# Engineering a minibinder against a carboxymuconolactone decarboxylase-like protein

The target was a protein from Pseudomonadota containing a carboxymuconolactone decarboxylase-like domain. The site considered here was a largely helical surface of charged, polar and hydrophobic residues.

Target sequence: MSSPSSRISYEAFRRDAAQVASALSAMSKAVDDSGLEKPLTELLKIRASQINGCAFCIQFHLNIAREKNIPRAKLDLVAAWHEAPALYSEREQAALAYTEALRSKLHEGVSDALYRKVAEQFPGEQMAFLTAAIANINAWNRIAVALQFAPPVKDEA

Starting minibinder, 64 residues: DDDDEDERLIRELEDLIDRLFDLVANGDASPEEIRELVDQIFAIAKELRENGNDSAYYEYMGYF

Every structure and binding outcome below came from prediction, and none was measured. The starting design could not be placed reliably on the target. Each mutant was made from, and compared with, the best binder so far, called the parent.

## 1. Val24Ala/Arg35Glu/Asp39Ser

Val24 lay in binder helix 1, and Arg35 and Asp39 in helix 2, all without assignable contacts. In the Val24Ala/Arg35Glu/Asp39Ser mutant, predicted recognition of the target was poorer than in the parent. No reliable pose emerged to explain why, and the mutant was discarded.

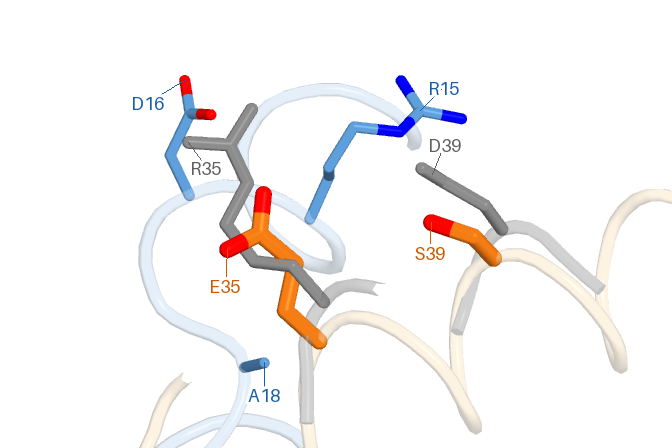
Arg35Glu and Asp39Ser, with old side chains in gray, new ones in orange, and target Arg15, Asp16 and Ala18 in blue. Each close-up shows one of several predicted models, with close polar atoms joined by dashes; the text follows the consensus of the predictions, so the two can differ.

## 2. Phe21Glu/Val24Trp/Arg35Asp

Phe21Glu/Val24Trp/Arg35Asp put two acids and a bulky ring at binder positions with no established partners. As a result, predicted affinity fell. The binding mode remained uncertain, and the parent was kept.

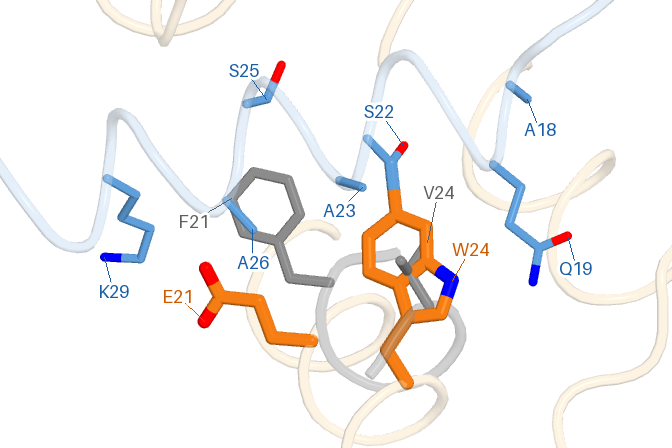
Val24Trp and Phe21Glu with target Gln19, Ser22, Ala23, Ser25, Ala26 and Lys29.

## 3. Asp39Glu

Binder Asp39, still without a defined partner, was lengthened by one methylene group. Introducing Asp39Glu gave no appreciable shift in predicted binding. The pose stayed unresolved, and the mutation was not retained.

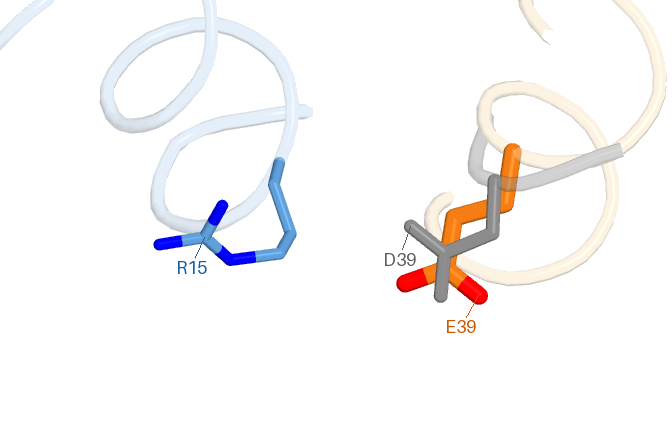
Asp39Glu with target Arg15.

## 4. Phe21Arg/Ile34Arg/Phe64Met

Three hydrophobic residues with unknown contacts were replaced, in binder helices 1 and 2 and at the C-terminus. The modelled interface after Phe21Arg/Ile34Arg/Phe64Met was plausibly as stable as before. There was again no dependable pose, and the parent stood.

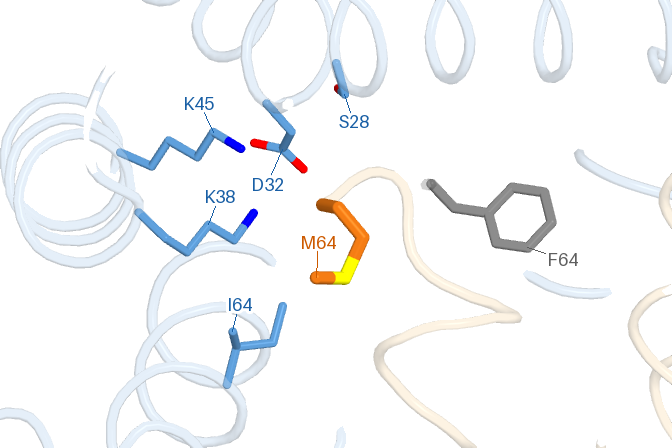
Phe64Met, with the old binder overlaid on the new pose, and target Ser28, Asp32, Lys38, Lys45 and Ile64.

## 5. Arg35Gln

Arg35Gln removed a positive charge from binder helix 2, whose contacts were undetermined. In silico, it left affinity about the same. This mutant could not be placed reliably either and was set aside.

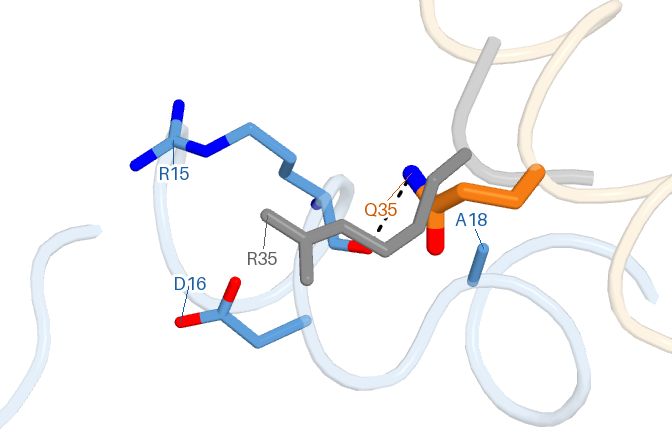
Arg35Gln with target Arg15, Asp16 and Ala18.

## 6. Pro31Asn/Ile34Leu

Pro31 and Ile34 sat early in binder helix 2, with no assignable partners. The Pro31Asn/Ile34Leu mutant was predicted to bind more tightly than the parent, and replaced it.

A credible pose now appeared. Asn31 hydrogen-bonded to the target backbone at Asp16, Ala18 and Gln19, while Leu34 rested against target Ala18 and Gln19. Unlike proline, asparagine can donate hydrogen bonds, which may have anchored the helix, although neither mutation was tested alone.

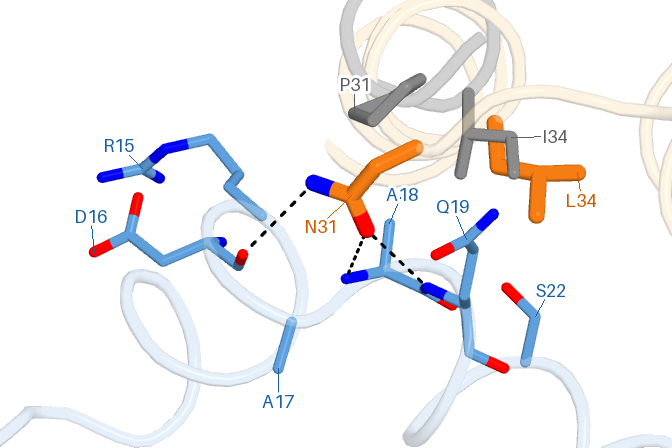
Pro31Asn and Ile34Leu with target Arg15 through Gln19 and Ser22.

## 7. Phe64Val

The binder's terminal Phe64 lay against target Arg14 and Ser25. In the Phe64Val mutant, predicted recognition improved, and it became the parent.

Val64 nestled among target Tyr10, Phe60, His61 and Trp140, its backbone hydrogen-bonding to Lys45. The compact side chain probably entered an aromatic pocket that suited the rigid phenyl ring less well. Binder Arg35 gained a salt bridge to target Asp16, and binder Val38 and Phe42 met target Arg15, while contacts with target Asp32, Glu67 and Lys68 were lost.

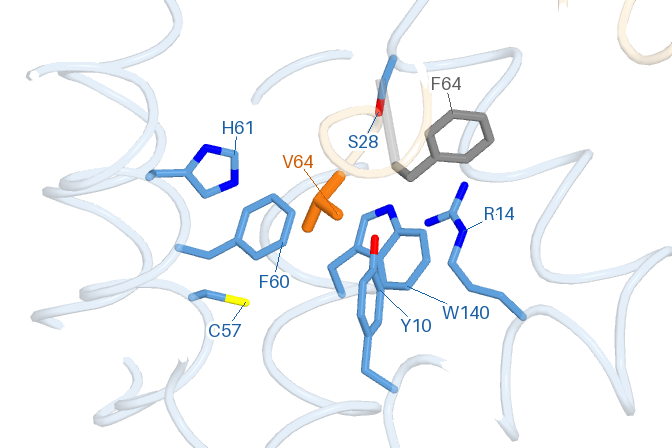
Phe64Val with target Tyr10, Arg14, Phe60, His61 and Trp140.

## 8. Val64Lys

Val64Lys replaced the valine in that pocket with a long, charged residue. Predicted affinity was neither gained nor lost, and valine was kept.

Lys64 touched target Tyr10, Phe56, Phe60 and Trp140 and hydrogen-bonded to His61, so its methylene groups apparently substituted for valine. Any benefit may have been offset elsewhere, since binder Arg35 lost its salt bridge and Phe42 left target Arg15.

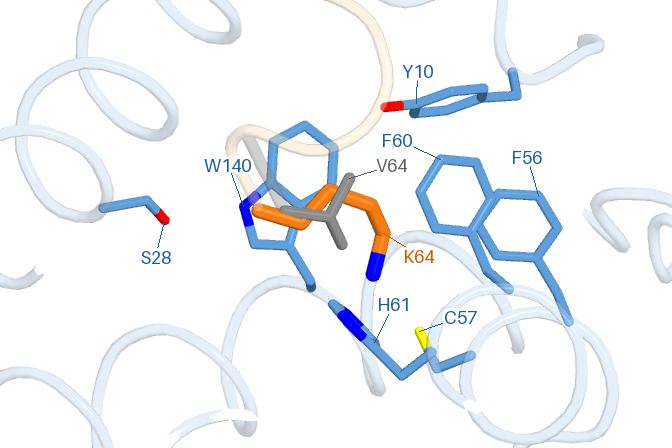
Val64Lys with target Tyr10, Phe56, Phe60, His61 and Trp140.

## 9. Phe21Met/Lys46Arg/Tyr58Lys

Binder Phe21 covered target Ser25, Ala26 and Lys29, and Lys46 of helix 2 paired with target Glu11. Tyr58, in binder helix 3, lay against target Phe60, Asn63 and Ile64, hydrogen-bonding to Asn63. Introducing Phe21Met/Lys46Arg/Tyr58Lys brought a decline in predicted binding, so the parent stayed.

Met21 kept the same partners, but Arg46 held none. Lys58 traded the tyrosine's contacts for a salt bridge to target Glu67, near the like charge of target Lys154. Lost aromatic packing was a plausible cause, though not an isolated one.

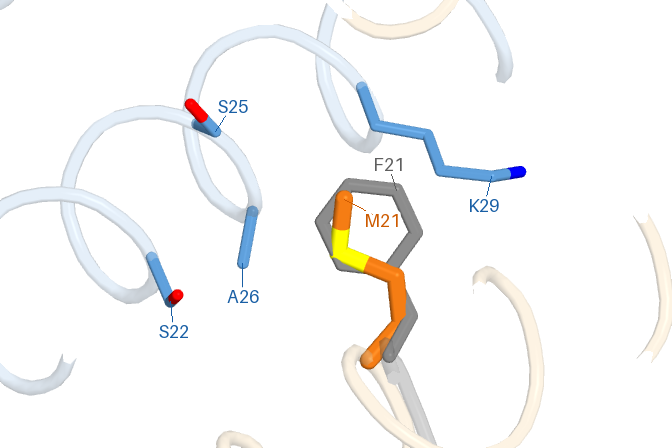
Phe21Met with target Ser22, Ser25, Ala26 and Lys29.

## 10. Leu20Glu/Ser55Lys/Gly62Gln

Leu20 in binder helix 1 only grazed target Ser22, as Ser55 in helix 3 did target Glu67, and Gly62 in the tail did target Phe60 and Ile64. The modelled interface after Leu20Glu/Ser55Lys/Gly62Gln was plausibly more stable, and all three mutations were carried forward.

Glu20 formed a salt bridge with target Arg14 and a hydrogen bond with Ser22. Lys55 made a backbone hydrogen bond with target Glu67, and Gln62 hydrogen-bonded to target Lys38 while touching Ile64. Binder Val38 gained contact with target Arg14 as binder Tyr60 lost it. Turning marginal contacts into polar pairings probably helped, but the credit could not be divided.

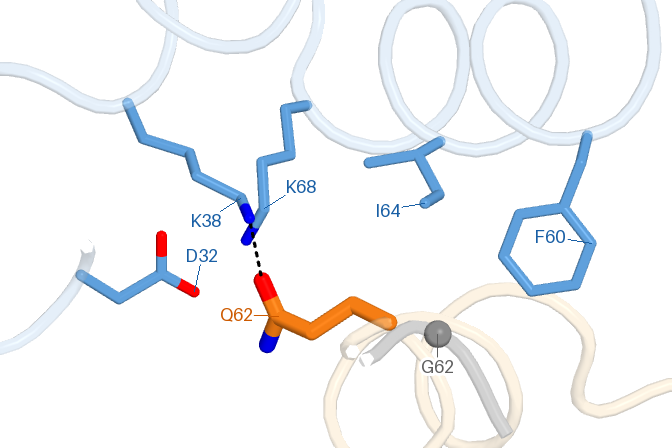
Gly62Gln with target Asp32, Lys38, Phe60, Ile64 and Lys68.

## 11. Val24Pro

Binder Val24 sat against target Ser22 and Ala23. In silico, Val24Pro lowered affinity, and it was rejected. Pro24 made no persistent contact, and binder Tyr58 slipped off target Ile64. Lacking a backbone amide hydrogen, proline may also have distorted helix 1.

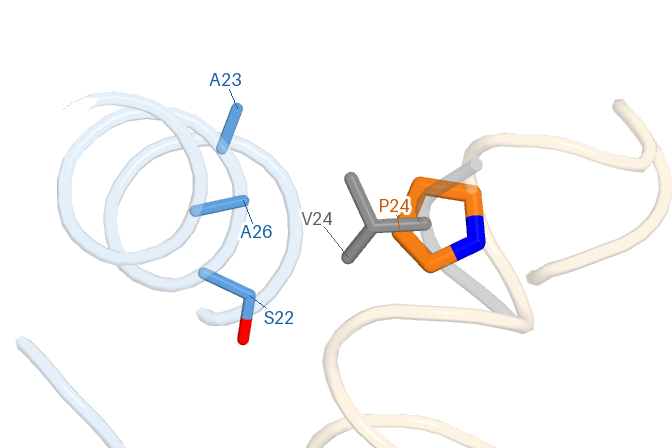
Val24Pro with target Ser22, Ala23 and Ala26.

## 12. Val64Ala

Binder Val64 now touched target Tyr10, Phe60 and Trp140, with backbone hydrogen bonds to Ser28, Lys45 and His61. The Val64Ala mutant was expected to bind less tightly than the parent and was dropped.

Ala64 reached the same rings but kept only the bond to His61, while the backbone of binder Tyr63 picked up target Ser28. A methyl group was probably too small to seat the terminus as valine or lysine had.

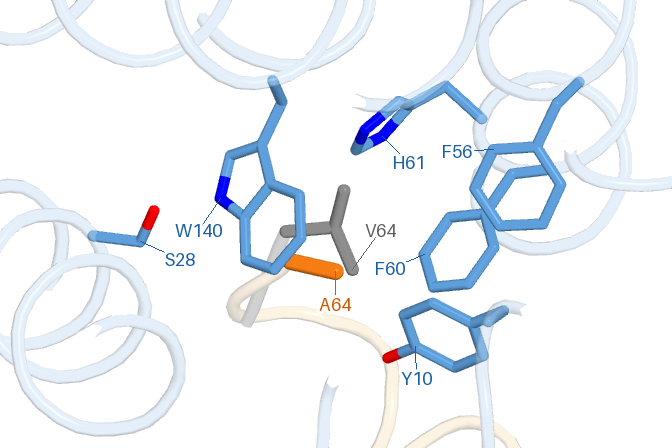
Val64Ala with target Tyr10, Ser28, Phe60, His61 and Trp140.

## 13. Lys46Asn

In this parent, binder Lys46 no longer had a lasting target contact. In the Lys46Asn mutant, predicted recognition improved, making it the new parent.

Asn46 hydrogen-bonded to target Glu11, although binder Val24 lost touch with target Ala23. A short amide may have been easier to hold against Glu11 than flexible lysine or arginine, despite their complementary charge.

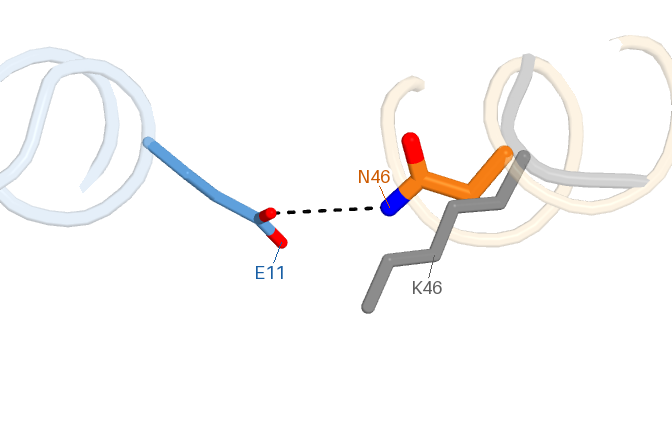
Lys46Asn with target Glu11.

## 14. Phe42Leu/Tyr63Val/Val64Met

Phe42 in binder helix 2 lay on target Tyr10, Glu11 and Arg14. In the binder's tail, Tyr63 covered target Ser25, Ser28 and Lys29, and Val64 filled the pocket. As a result of Phe42Leu/Tyr63Val/Val64Met, predicted affinity fell sharply, and the parent was retained.

Leu42 touched only target Glu11 and Arg15, and Val63 packed only against Ser25. Met64 stayed in the pocket but lost the backbone bonds to target Ser28 and His61, and binder Glu59 lost its salt bridge to target Lys68. Removing two broad aromatic surfaces probably mattered, although methionine may have contributed.

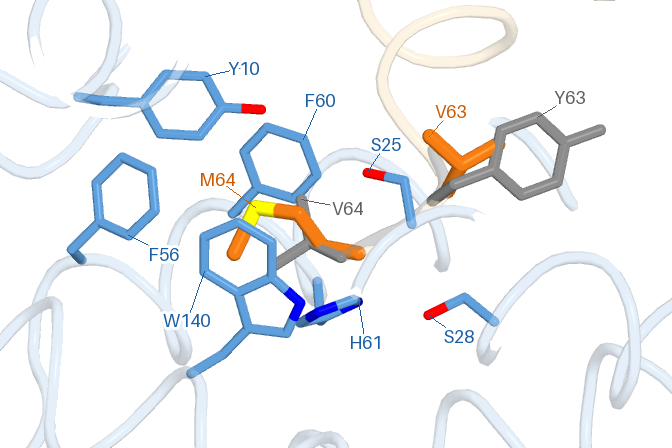
Val64Met and Tyr63Val with target Tyr10, Ser25, Ser28, Phe60 and Trp140.

## 15. Ser30Thr/Glu36Asp

Ser30, in a binder loop, brushed target Gln19, while Glu36 in helix 2 had no regular partner. Introducing Ser30Thr/Glu36Asp gave no real shift in predicted binding. Neither conservative mutation added a contact, and neither was kept.

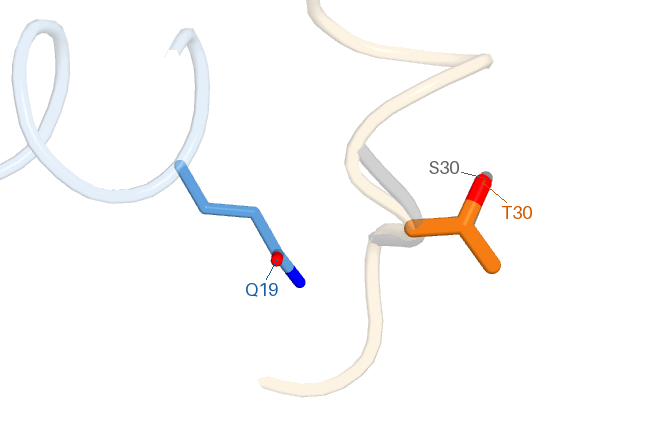
Ser30Thr with target Gln19.

## 16. Asp4Glu

Asp4, early in binder helix 1, did not engage the target. In silico, Asp4Glu left affinity essentially unaltered and was not adopted. Glu4 was likewise out of reach, and a lost contact between binder Leu34 and target Ser22 carried no evident cost.

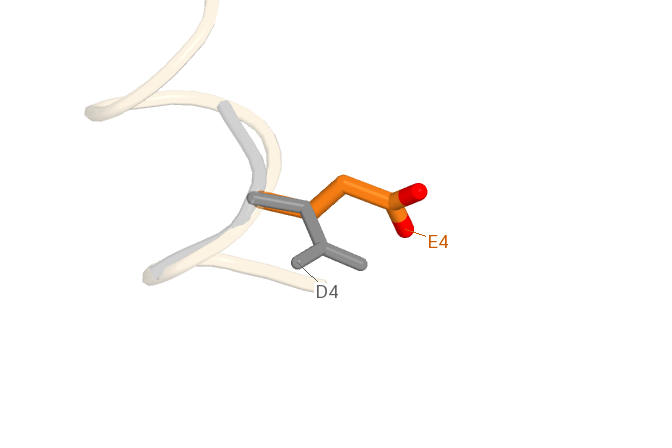
Asp4Glu, with no target residue near enough to be drawn.

## 17. Glu14Arg/Ala43Asp

Glu14 and Ala43, in binder helices 1 and 2, lacked stable target contacts. The modelled interface after Glu14Arg/Ala43Asp was plausibly as stable as before. The new charges found no partners either, which probably explained the result, and the parent remained.

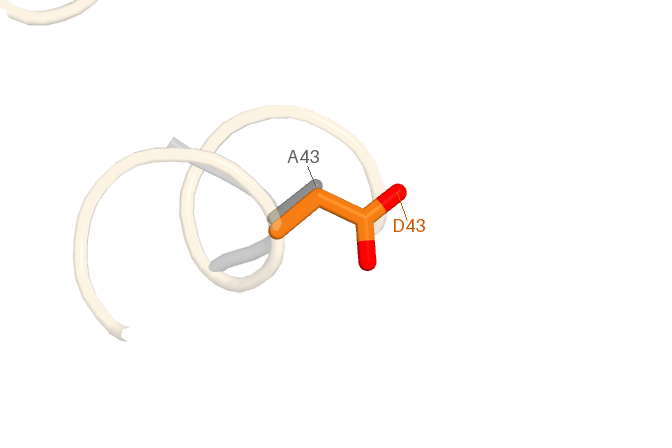
Ala43Asp, with no target residue near enough to be drawn.

## 18. Leu34Tyr/Asp39Gly/Asp54Leu

Binder Leu34 touched target Ala18, Gln19 and Ser22, and binder Asp39 paired with target Arg15. Asp54, in helix 3, paired with target Lys154 but lay near the like-charged Glu67. The Leu34Tyr/Asp39Gly/Asp54Leu mutant was predicted to bind about as tightly as the parent and was not carried forward.

Tyr34 kept leucine's partners, but both salt bridges disappeared. Leu54 instead touched target Asp155, which also paired with binder Arg49. New contacts and relieved repulsion may have balanced the losses.

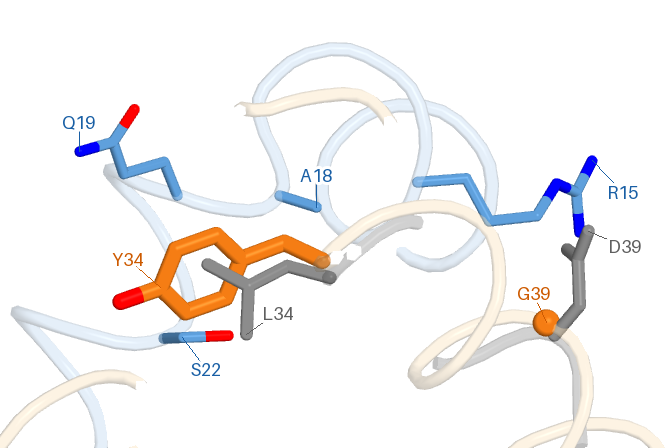
Leu34Tyr and Asp39Gly with target Arg15, Ala18, Gln19 and Ser22.

## The final design and the target's preferences

The best design was mutant 13, carrying Leu20Glu/Pro31Asn/Ile34Leu/Lys46Asn/Ser55Lys/Gly62Gln/Phe64Val. It was predicted to bind far better than the starting design, through a confidently modelled interface.

Final sequence: DDDDEDERLIRELEDLIDREFDLVANGDASNEELRELVDQIFAIANELRENGNDKAYYEYMQYV

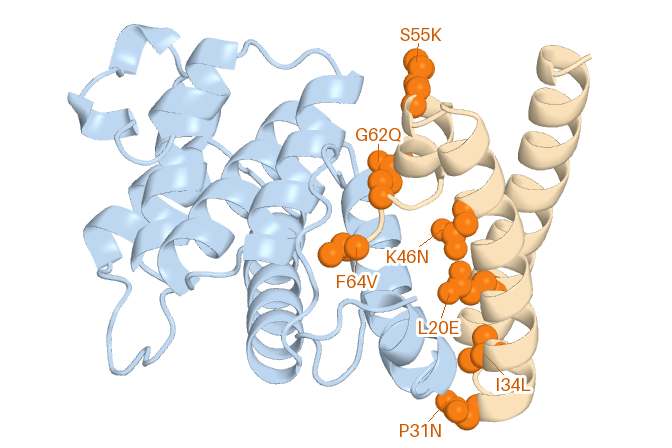
The final complex, with the target in pale blue, the binder in pale orange, and side chains that differ from the start as orange spheres.

The predictions favored valine at binder position 64, in the pocket of target Tyr10, Phe60 and Trp140. Lysine did about as well, whereas alanine and phenylalanine did worse. Aromatic binder residues at 21, 42, 58 and 63 supplied broad packing, supported by aliphatic residues at 24, 34 and 38.

Around this packing, the favored design matched polar groups. Binder Asn31 engaged the target backbone from Asp16 to Gln19, Glu20 paired with target Arg14, Asn46 with target Glu11, and Gln62 with target Lys38. Of these, only Asn46 was introduced alone. Binder Arg35, Asp39, Asp54 and Glu59 added salt bridges, some apparently replaceable.

The predictions argued against proline at binder position 24 and, on the evidence of combined mutants only, against removing the rings at 42, 58 and 63. Mutations away from the interface offered no predicted gain.